Engineer: How does an antibody grip a surface that mixes oily side chains with acidic, glycine-rich loops? That is the problem at this site on a DUF6970 domain-containing protein from the SAR202 cluster.

Target sequence: MAKWVADLEAGKVEFPPQSITKYQYQGQTVYHVVKQCCDQFSDLLDAEGNLIGHPDGGITGRGDGETQFSPSNLKGEEIWQGR

Starting antibody Fv: VH: QVQLVQSGAEVKKPGSSVKVSCKASGGTDKYVPVSWVRQAPGQGLEWMGWINIRRGKTNYAQKFQGRVIITADESSNTAYMELNSLKSEDTAVYYCAKEISPTFLESLYGKYDGDTIWGQGTMVTVSS VL: DIVLTQTPLSLPVSLGDQASISCRSSQSLLDSDGNTYLHWYLQKPGQSPKLLIYKVSNRASGVPDRFSGSGSGTDFTLKISRVEAEDLGVYFCSQVTEDLRETFGAGTKLELK

Here is the predicted structure of the unmutated complex.
């Protein structure tokens, strides 16, 4: 995560995401990545940056249909904010 | 690039079964399900169900519940759709489809647009 | 499952005409998250379907601005401001639920008079 945020801040990324937000969710660190363009999936990543699912986004906007991510009562830590 | 390659056309008799394969090639996101949709000649599209290849979880359209079995082989990245008790109205082209999902790194440095990739279709003809 | 009814089933046009296609659902498609997951596809002869419009009014990548979608609740419309030859084919509306259960309208064939 830190490497990619450094590249984002340095302007080295051609297609930066709309946001990356860190949460403590159900006892683990996760990252929610929202893309800026073209009906791409949001990514939910674990603490190591591994994909654990797509809670929203995609062409239909419904994510992968299985990944639940309901952070409504959680305050996220903004790691990256585009635009 | 992700491609979906389906098994070849089949001719079946009423009362038999058909099993169509759909192999995904290229980098694939195992959290994005493979969907099955059919289209009878001159007719509209019918969603049959989907499978999450990683978890083996399925979801079936009510119309096909009890007749369709969707399975997968994760090691070969292949989904299968089996339709049982075939009738003449089951004559259709059967498609698999999957949303494109680049990896996180691919999405940062590549030009991937949101899109659905369809297999080439498998014609299944049910005739006596 | 939700039923989508398209009208007309056949729409003869001349090139340059406006075209309008209706999709009506058996129940409101307004989701609890405030979104409406109603989509439009175009299937050209001999090809697989392609996404045209998603979530009522959003054009998919590469879709010309002569295509527009509108509607809410149970009633939805796809419009083509000036029909071109490449627009001929069958148009389907679809809806998708949270667990990715999808249904399609029967289709509207856009064809030359």
């Amino acid at each position: 995560m830190a490497k990619w945020v450094a590249d984002l801040e340095a302007g080295k990324v051609e297609f930066p995401p709309q946001s990356i937000t860190k949460y403590q969710y159900q006892g683990q660190t996760v990252y929610h990545v929202v893309k800026q363009c073209c009906d791409q999936f949001s990514d939910l990543l674990d603490a190591e940056g591994n994909l654990i699912g797509h809670p929203d986004g995609g062409i239909t906007g419904r994510g992968d249909g299985e990944t639940q991510f309901s952070p409504s009562n959680l305050k996220g830590e903004e790691i990256w904010q585009g635009r | 690039q992700v491609q979906l390659v389906q098994s070849g056309a089949e001719v079946k008799k009423p009362g038999s079964s058909v099993k169509v394969s759909c192999k995904a090639s290229g980098g694939t996101d195992k959290y994005v399900p493979v969907s099955w949709v059919r289209q009878a000649p001159g007719q509209g599209l019918e969603w049959m169900g989907w499978i999450n290849i990683r978890r083996g979880k399925t979801n079936y359209a009510q119309k096909f519940q009890g007749r369709v079995i969707i399975t997968a082989d994760e090691s070969s990245n292949t989904a299968y759709m089996e339709l049982n008790s075939l009738k003449s109205e089951d004559t259709a082209v059967y498609y698999c489809a999957k949303e494109i999902s680049p990896t996180f790194l691919e999405s940062l440095y590549g030009k991937y647009d949101g899109d659905t990739i369809w297999g080439q279709g498998t014609m299944v003809t049910v005739s006596s | 499952d939700i039923v989508l009814t398209q009208t007309p089933l056949s729409l003869p046009v001349s090139l340059g005409d406006q075209a309008s296609i209706s999709c009506r659902s058996s129940q409101s498609l307004l989701d609890s998250d405030g979104n409406t997951y109603l989509h439009w596809y175009l299937q050209k002869p001999g090809q697989s379907p392609k996404l045209l419009i998603y979530k009522v009014s959003n054009r998919a990548s590469g879709v010309p601005d002569r295509f527009s979608g509108s509607g809410s609740g149970t009633d939805f419309t796809l419009k083509i401001s000036r029909v071109e030859a490449e627009d001929l084919g069958v148009y389907f509306c679809s809806q998708v639920t949270e667990d990715l259960r999808e249904t399609f309208g029967a289709g509207t064939k856009l064809e030359l008079k």

Analyst: It needs nonpolar packing as well as partners for charges and exposed backbone. All structures and outcomes here are computed, not measured. Numbering is sequential along each chain; antibody residues are marked heavy or light, and the rest belong to the target.

Engineer: Heavy G114K beats the starting design in predicted binding: agree or disagree?

Analyst: Disagree; it is predicted to bind worse. This CDR-H3 glycine makes a backbone-to-backbone hydrogen bond with target C38. Lysine instead bonds to the backbone of D39 and lies against D39 and I59, while heavy Y112 loses its bond to Q40. The new contacts may not repay that disturbance.

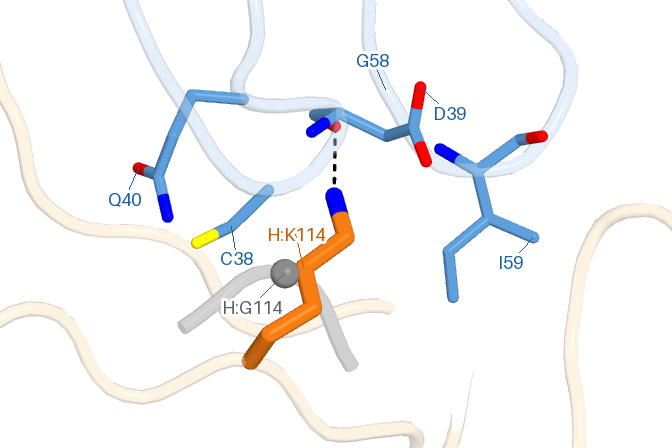
Heavy G114K near target C38, D39 and I59, with the old side chain gray, the new one orange and target residues blue. The close-ups each come from a single predicted structure, whose polar contacts are dashed; only those that persist from model to model count as bonds in the text.

Engineer: Briefly, how does heavy W50Y/G114E change binding?

Analyst: It erodes predicted binding. In CDR-H2, tyrosine gives up most of tryptophan's contact with target E66, and in CDR-H3, glutamate brings a negative charge close to D39. Repulsion is plausible, but this variant cannot separate the two changes.

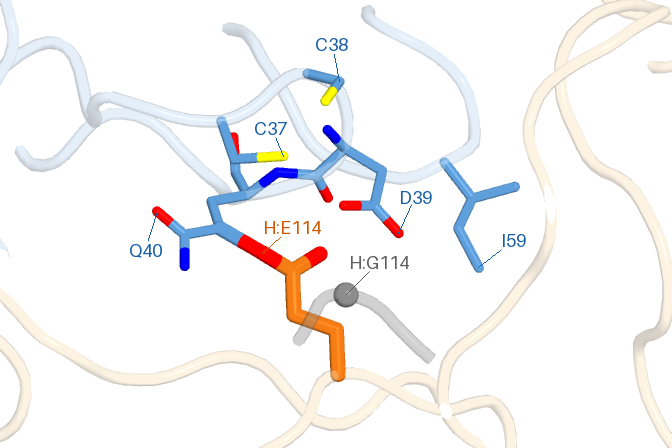
Heavy G114E near target C38, D39 and Q40.

Engineer: Any binding penalty or bonus from heavy D115W?

Analyst: A predicted penalty. Both aspartate and tryptophan only graze target I59 from this CDR-H3 position, so the contacts do not explain it.

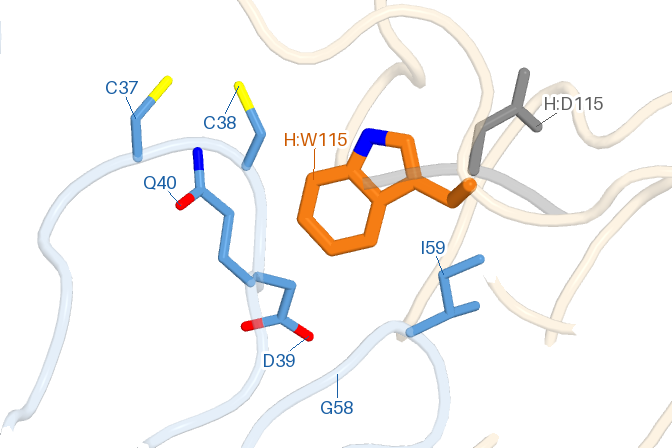
Heavy D115W with target D39, Q40 and I59.

Engineer: Would ordering heavy P102Q give me a better binder than I have now?

Analyst: No, a worse one is expected. Either residue at this CDR-H3 position just brushes target Q40. Elsewhere, light K55 gains a salt bridge to D39, but heavy Y112 loses its bond to Q40, heavy W50 leaves E66 and light L51 leaves I59. Removing proline's constraint may shift the loop and its neighbours.

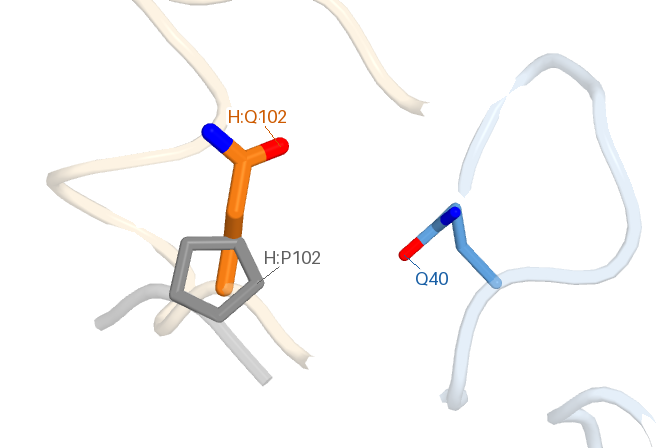
Heavy P102Q beside target Q40.

Engineer: Does heavy P102Q/G114K favour binding or disfavour it?

Analyst: It favours predicted binding and becomes the current lead. Heavy Q102 now makes a backbone hydrogen bond to target K35, and heavy K114 bonds to the backbones of both C38 and D39, where glycine reaches only C38. Each change loses alone, so the gain belongs to the pair, perhaps because together they let CDR-H3 settle differently.

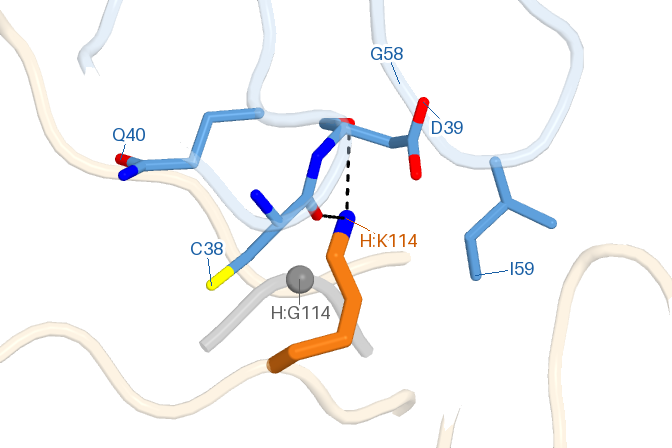
Heavy G114K in the paired variant, near target C38, D39 and I59.

Engineer: What's the verdict on adding heavy G110L?

Analyst: Favourable: modelled binding improves, and the change joins the current lead. Like glycine, leucine hardly meets target F15, so no new contact accounts for this. Replacing a flexible glycine may steady CDR-H3.

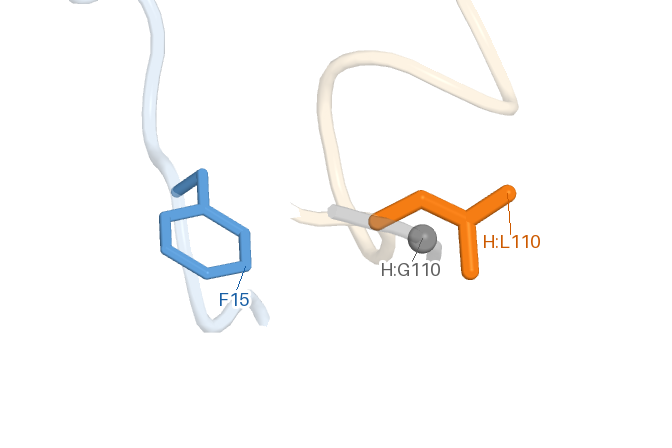
Heavy G110L beside target F15.

Engineer: Heavy P33V beats the current lead in predicted binding: agree or disagree?

Analyst: Disagree; it is predicted to bind far worse. The CDR-H1 proline rests against target D64. With valine, the antibody cannot be placed reliably on the target, so there are no new contacts to interpret. The proline ring may hold a loop shape the interface needs.

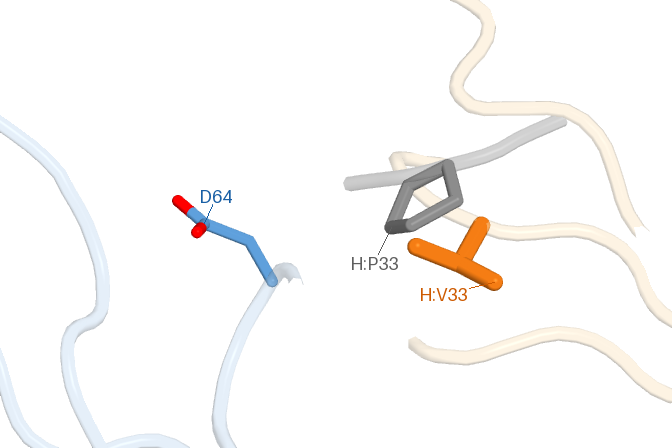
Heavy P33V with target D64.

Engineer: What does heavy L108S do to binding?

Analyst: It weakens computed binding. This CDR-H3 leucine nestles against target V13 and P17 while its backbone pairs with those of E14 and F15. Serine keeps the hydrogen bonds but loses the packing, which suggests that backbone pairing alone is not enough.

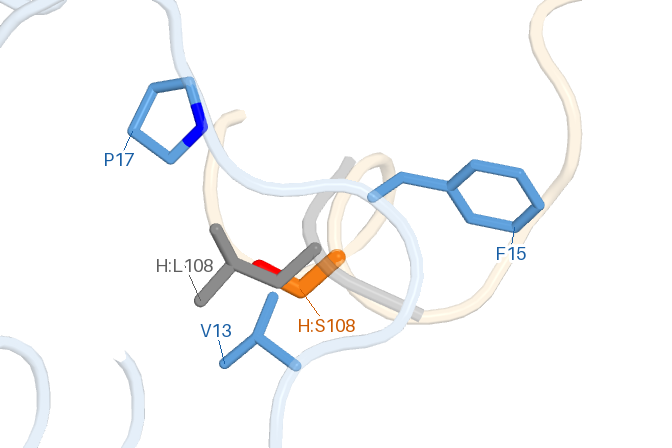
Heavy L108S near target V13, F15 and P17.

Engineer: Is there a cost or a gain from heavy D29A/Y109N?

Analyst: A large predicted cost. In CDR-H1, alanine loses aspartate's hydrogen bond and packing with target H54. In CDR-H3, tyrosine bonds to D7 and leans on V13, whereas the shorter asparagine only skims K12 through F15. Heavy Y31 also loses packing. With both loops affected, neither change can take the blame alone.

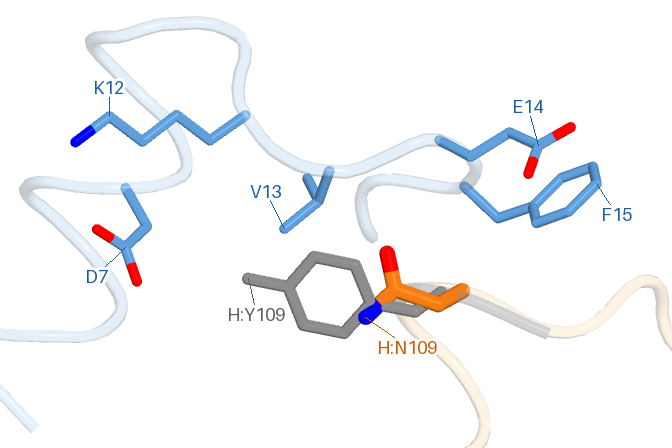
Heavy Y109N with target D7 and K12 through F15.

Engineer: If I order heavy L108H, do I get a better binder?

Analyst: No, the prediction is a worse one. Histidine touches target D7 and V13 but gives up leucine's contact with P17 and the backbone bonds to E14 and F15. A flat, polar ring seems a poor fit for this nonpolar patch.

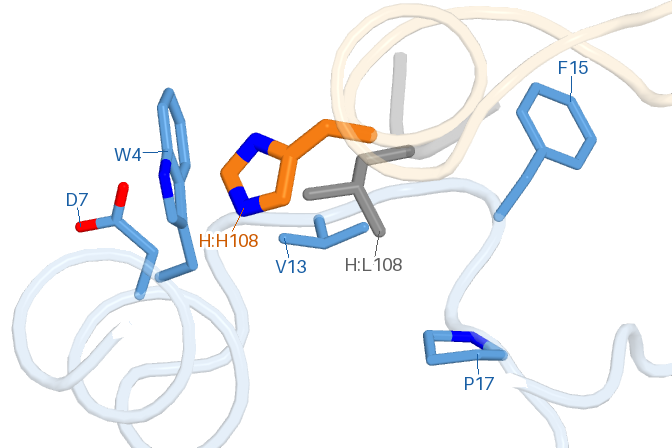
Heavy L108H near target D7, V13 and P17.

Engineer: Does heavy K114P help binding or hinder it?

Analyst: Neither, it seems from the prediction, so lysine stays. Proline loses the bonds to the target backbone at C38 and D39 and scarcely reaches I59, while light Y54 trades its bond to C38 for one to D39. The lysine's bonds therefore look dispensable in the current lead.

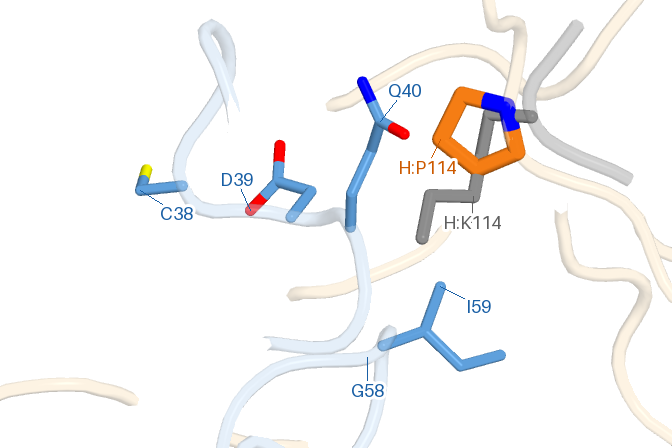
Heavy K114P near target C38, D39 and I59.

Engineer: What's the verdict on light Y54V?

Analyst: Neutral. Predicted binding is about the same, and tyrosine stays. At this framework position, valine keeps contact with target I59 but loses the packing on D39 and the bond to the C38 backbone. Heavy K114 swaps its bonds to the target backbone for a salt bridge with D39, which may compensate.

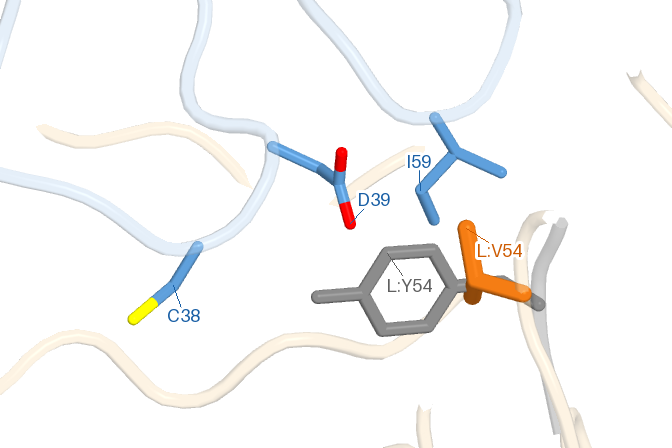
Light Y54V near target C38, D39 and I59.

Engineer: Heavy R55L beats the current lead in predicted binding: agree or disagree?

Analyst: Agree, it is predicted to bind better and is carried forward. The CDR-H2 arginine hydrogen-bonds to target T67 and the I52 backbone, and lies against E66. Leucine keeps only the E66 contact, while heavy Y31 regains a bond to the L51 backbone. A shorter, less flexible side chain may let nearby loops sit better, even though a positive charge looks natural beside an acid.

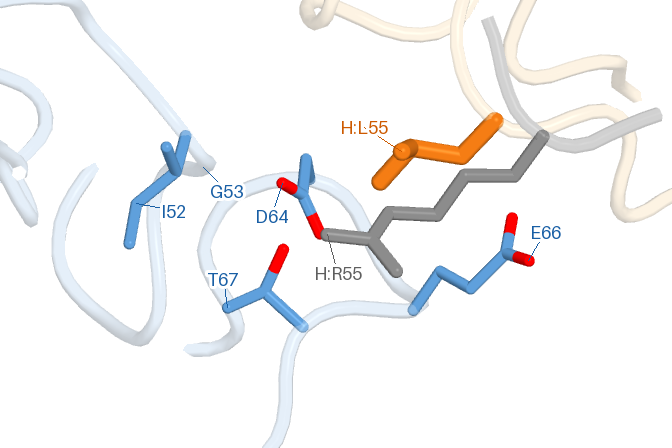
Heavy R55L near target I52, E66 and T67.

Engineer: Briefly, how does heavy V34I/L108Y affect binding?

Analyst: It lowers predicted binding. Heavy position 34 in CDR-H1 has no stable target contact before or after. The tyrosine gains a hydrogen bond to target D7 but loses leucine's P17 contact and backbone bond to F15, and heavy F104 comes off L45. Those losses may matter, though an indirect effect of the isoleucine remains possible.

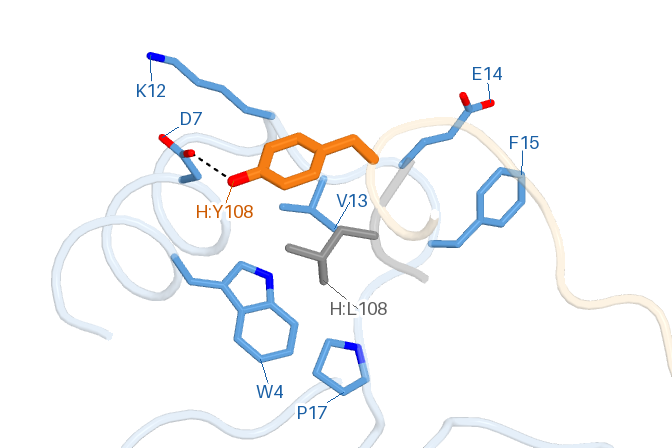
Heavy L108Y in the paired variant, near target W4, D7, V13 and E14.

Engineer: Any penalty or bonus from heavy L108Y alone?

Analyst: A penalty in computed binding. Tyrosine retains the packing against target W4, V13 and P17, but the backbone bond to E14 goes. Of the residues tried here, only leucine keeps that patch covered while pairing with both E14 and F15, which may explain its advantage.

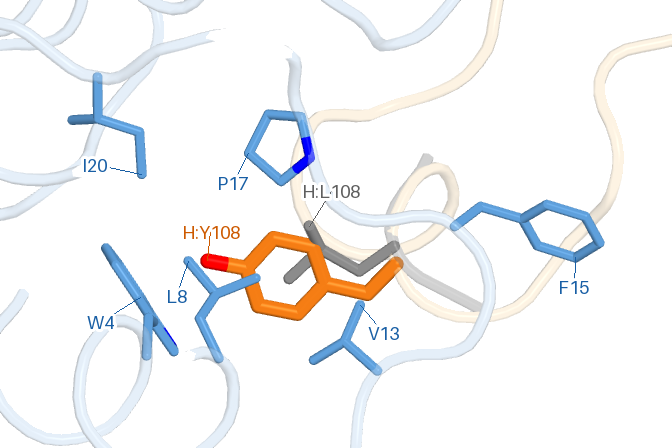
Heavy L108Y near target W4, V13, F15 and P17.

Engineer: Would ordering heavy I100L get me a better binder?

Analyst: No, an equivalent one is expected, so the current lead stands. Both isomers make only glancing contact with target F41 from CDR-H3. Heavy Q102 loses its backbone bond to K35 without evident cost.

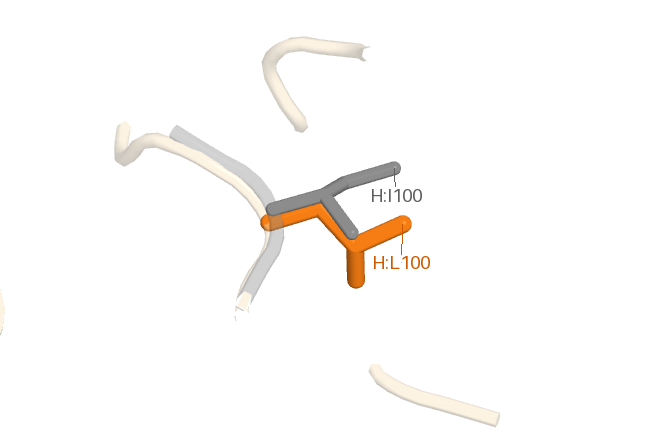
Heavy I100L, with no target residue close enough to be drawn.

Engineer: Does heavy L110N favour binding or disfavour it?

Analyst: Neither, by prediction, and leucine stays. Both residues merely brush target F15, and light E98 loses its salt bridge to R62 without an overall penalty. Since polar asparagine does about as well, the earlier gain here may come from removing glycine more than from adding a nonpolar surface.

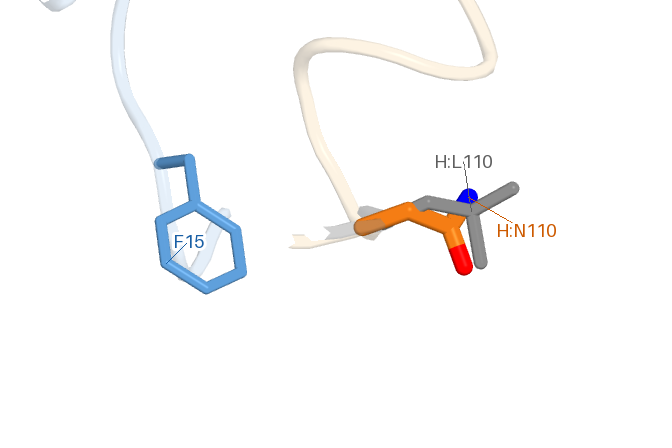
Heavy L110N beside target F15.

Engineer: Which design comes out best overall?

Analyst: The one carrying heavy R55L/P102Q/G110L/G114K, with the light chain unchanged. It is predicted to bind far better than the start, and its interface is modelled with confidence.

Final sequences: VH: QVQLVQSGAEVKKPGSSVKVSCKASGGTDKYVPVSWVRQAPGQGLEWMGWINIRLGKTNYAQKFQGRVIITADESSNTAYMELNSLKSEDTAVYYCAKEISQTFLESLYLKYDKDTIWGQGTMVTVSS VL: DIVLTQTPLSLPVSLGDQASISCRSSQSLLDSDGNTYLHWYLQKPGQSPKLLIYKVSNRASGVPDRFSGSGSGTDFTLKISRVEAEDLGVYFCSQVTEDLRETFGAGTKLELK

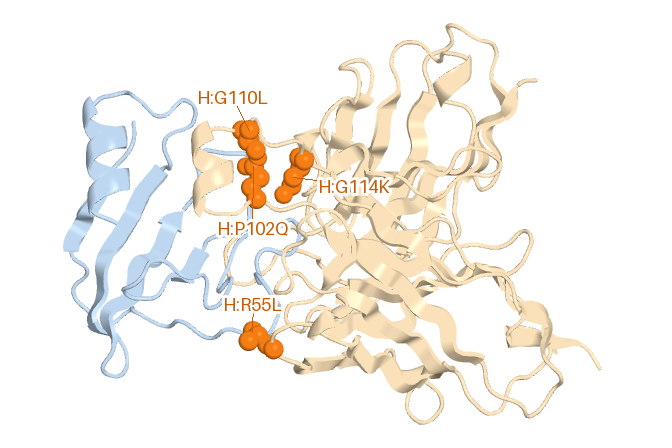
The final complex, with the target pale blue, the antibody pale orange and the side chains that differ from the start as orange spheres.

Engineer: So what does this target want from a binder?

Analyst: The predictions favour nonpolar CDR-H3 side chains on its oily patch: heavy F104 against target W4, I20, V33 and L45, and leucine at heavy 108 against W4, V13 and P17, its backbone paired with E14 and F15. They also favour proline at heavy 33, leucine over arginine at heavy 55, leucine or asparagine at heavy 110, and heavy Q102 and K114 introduced together, although proline can later replace that lysine.

Around these, the modelled interface sets heavy D29 against target H54, heavy Y31 along L51 to G53, heavy Y109 on V13 and heavy E99 at the I59 backbone. Acidic light D31, light D33 and light E98 meet R62, and basic light K55 meets D39, though no variant isolates these contributions.

The predictions argue against serine or aromatic rings at heavy 108, valine at heavy 33, tryptophan at heavy 115, and the pairs heavy D29A/Y109N and heavy W50Y/G114E. They also favour judging CDR-H3 changes in combination, since two that lose separately can win together.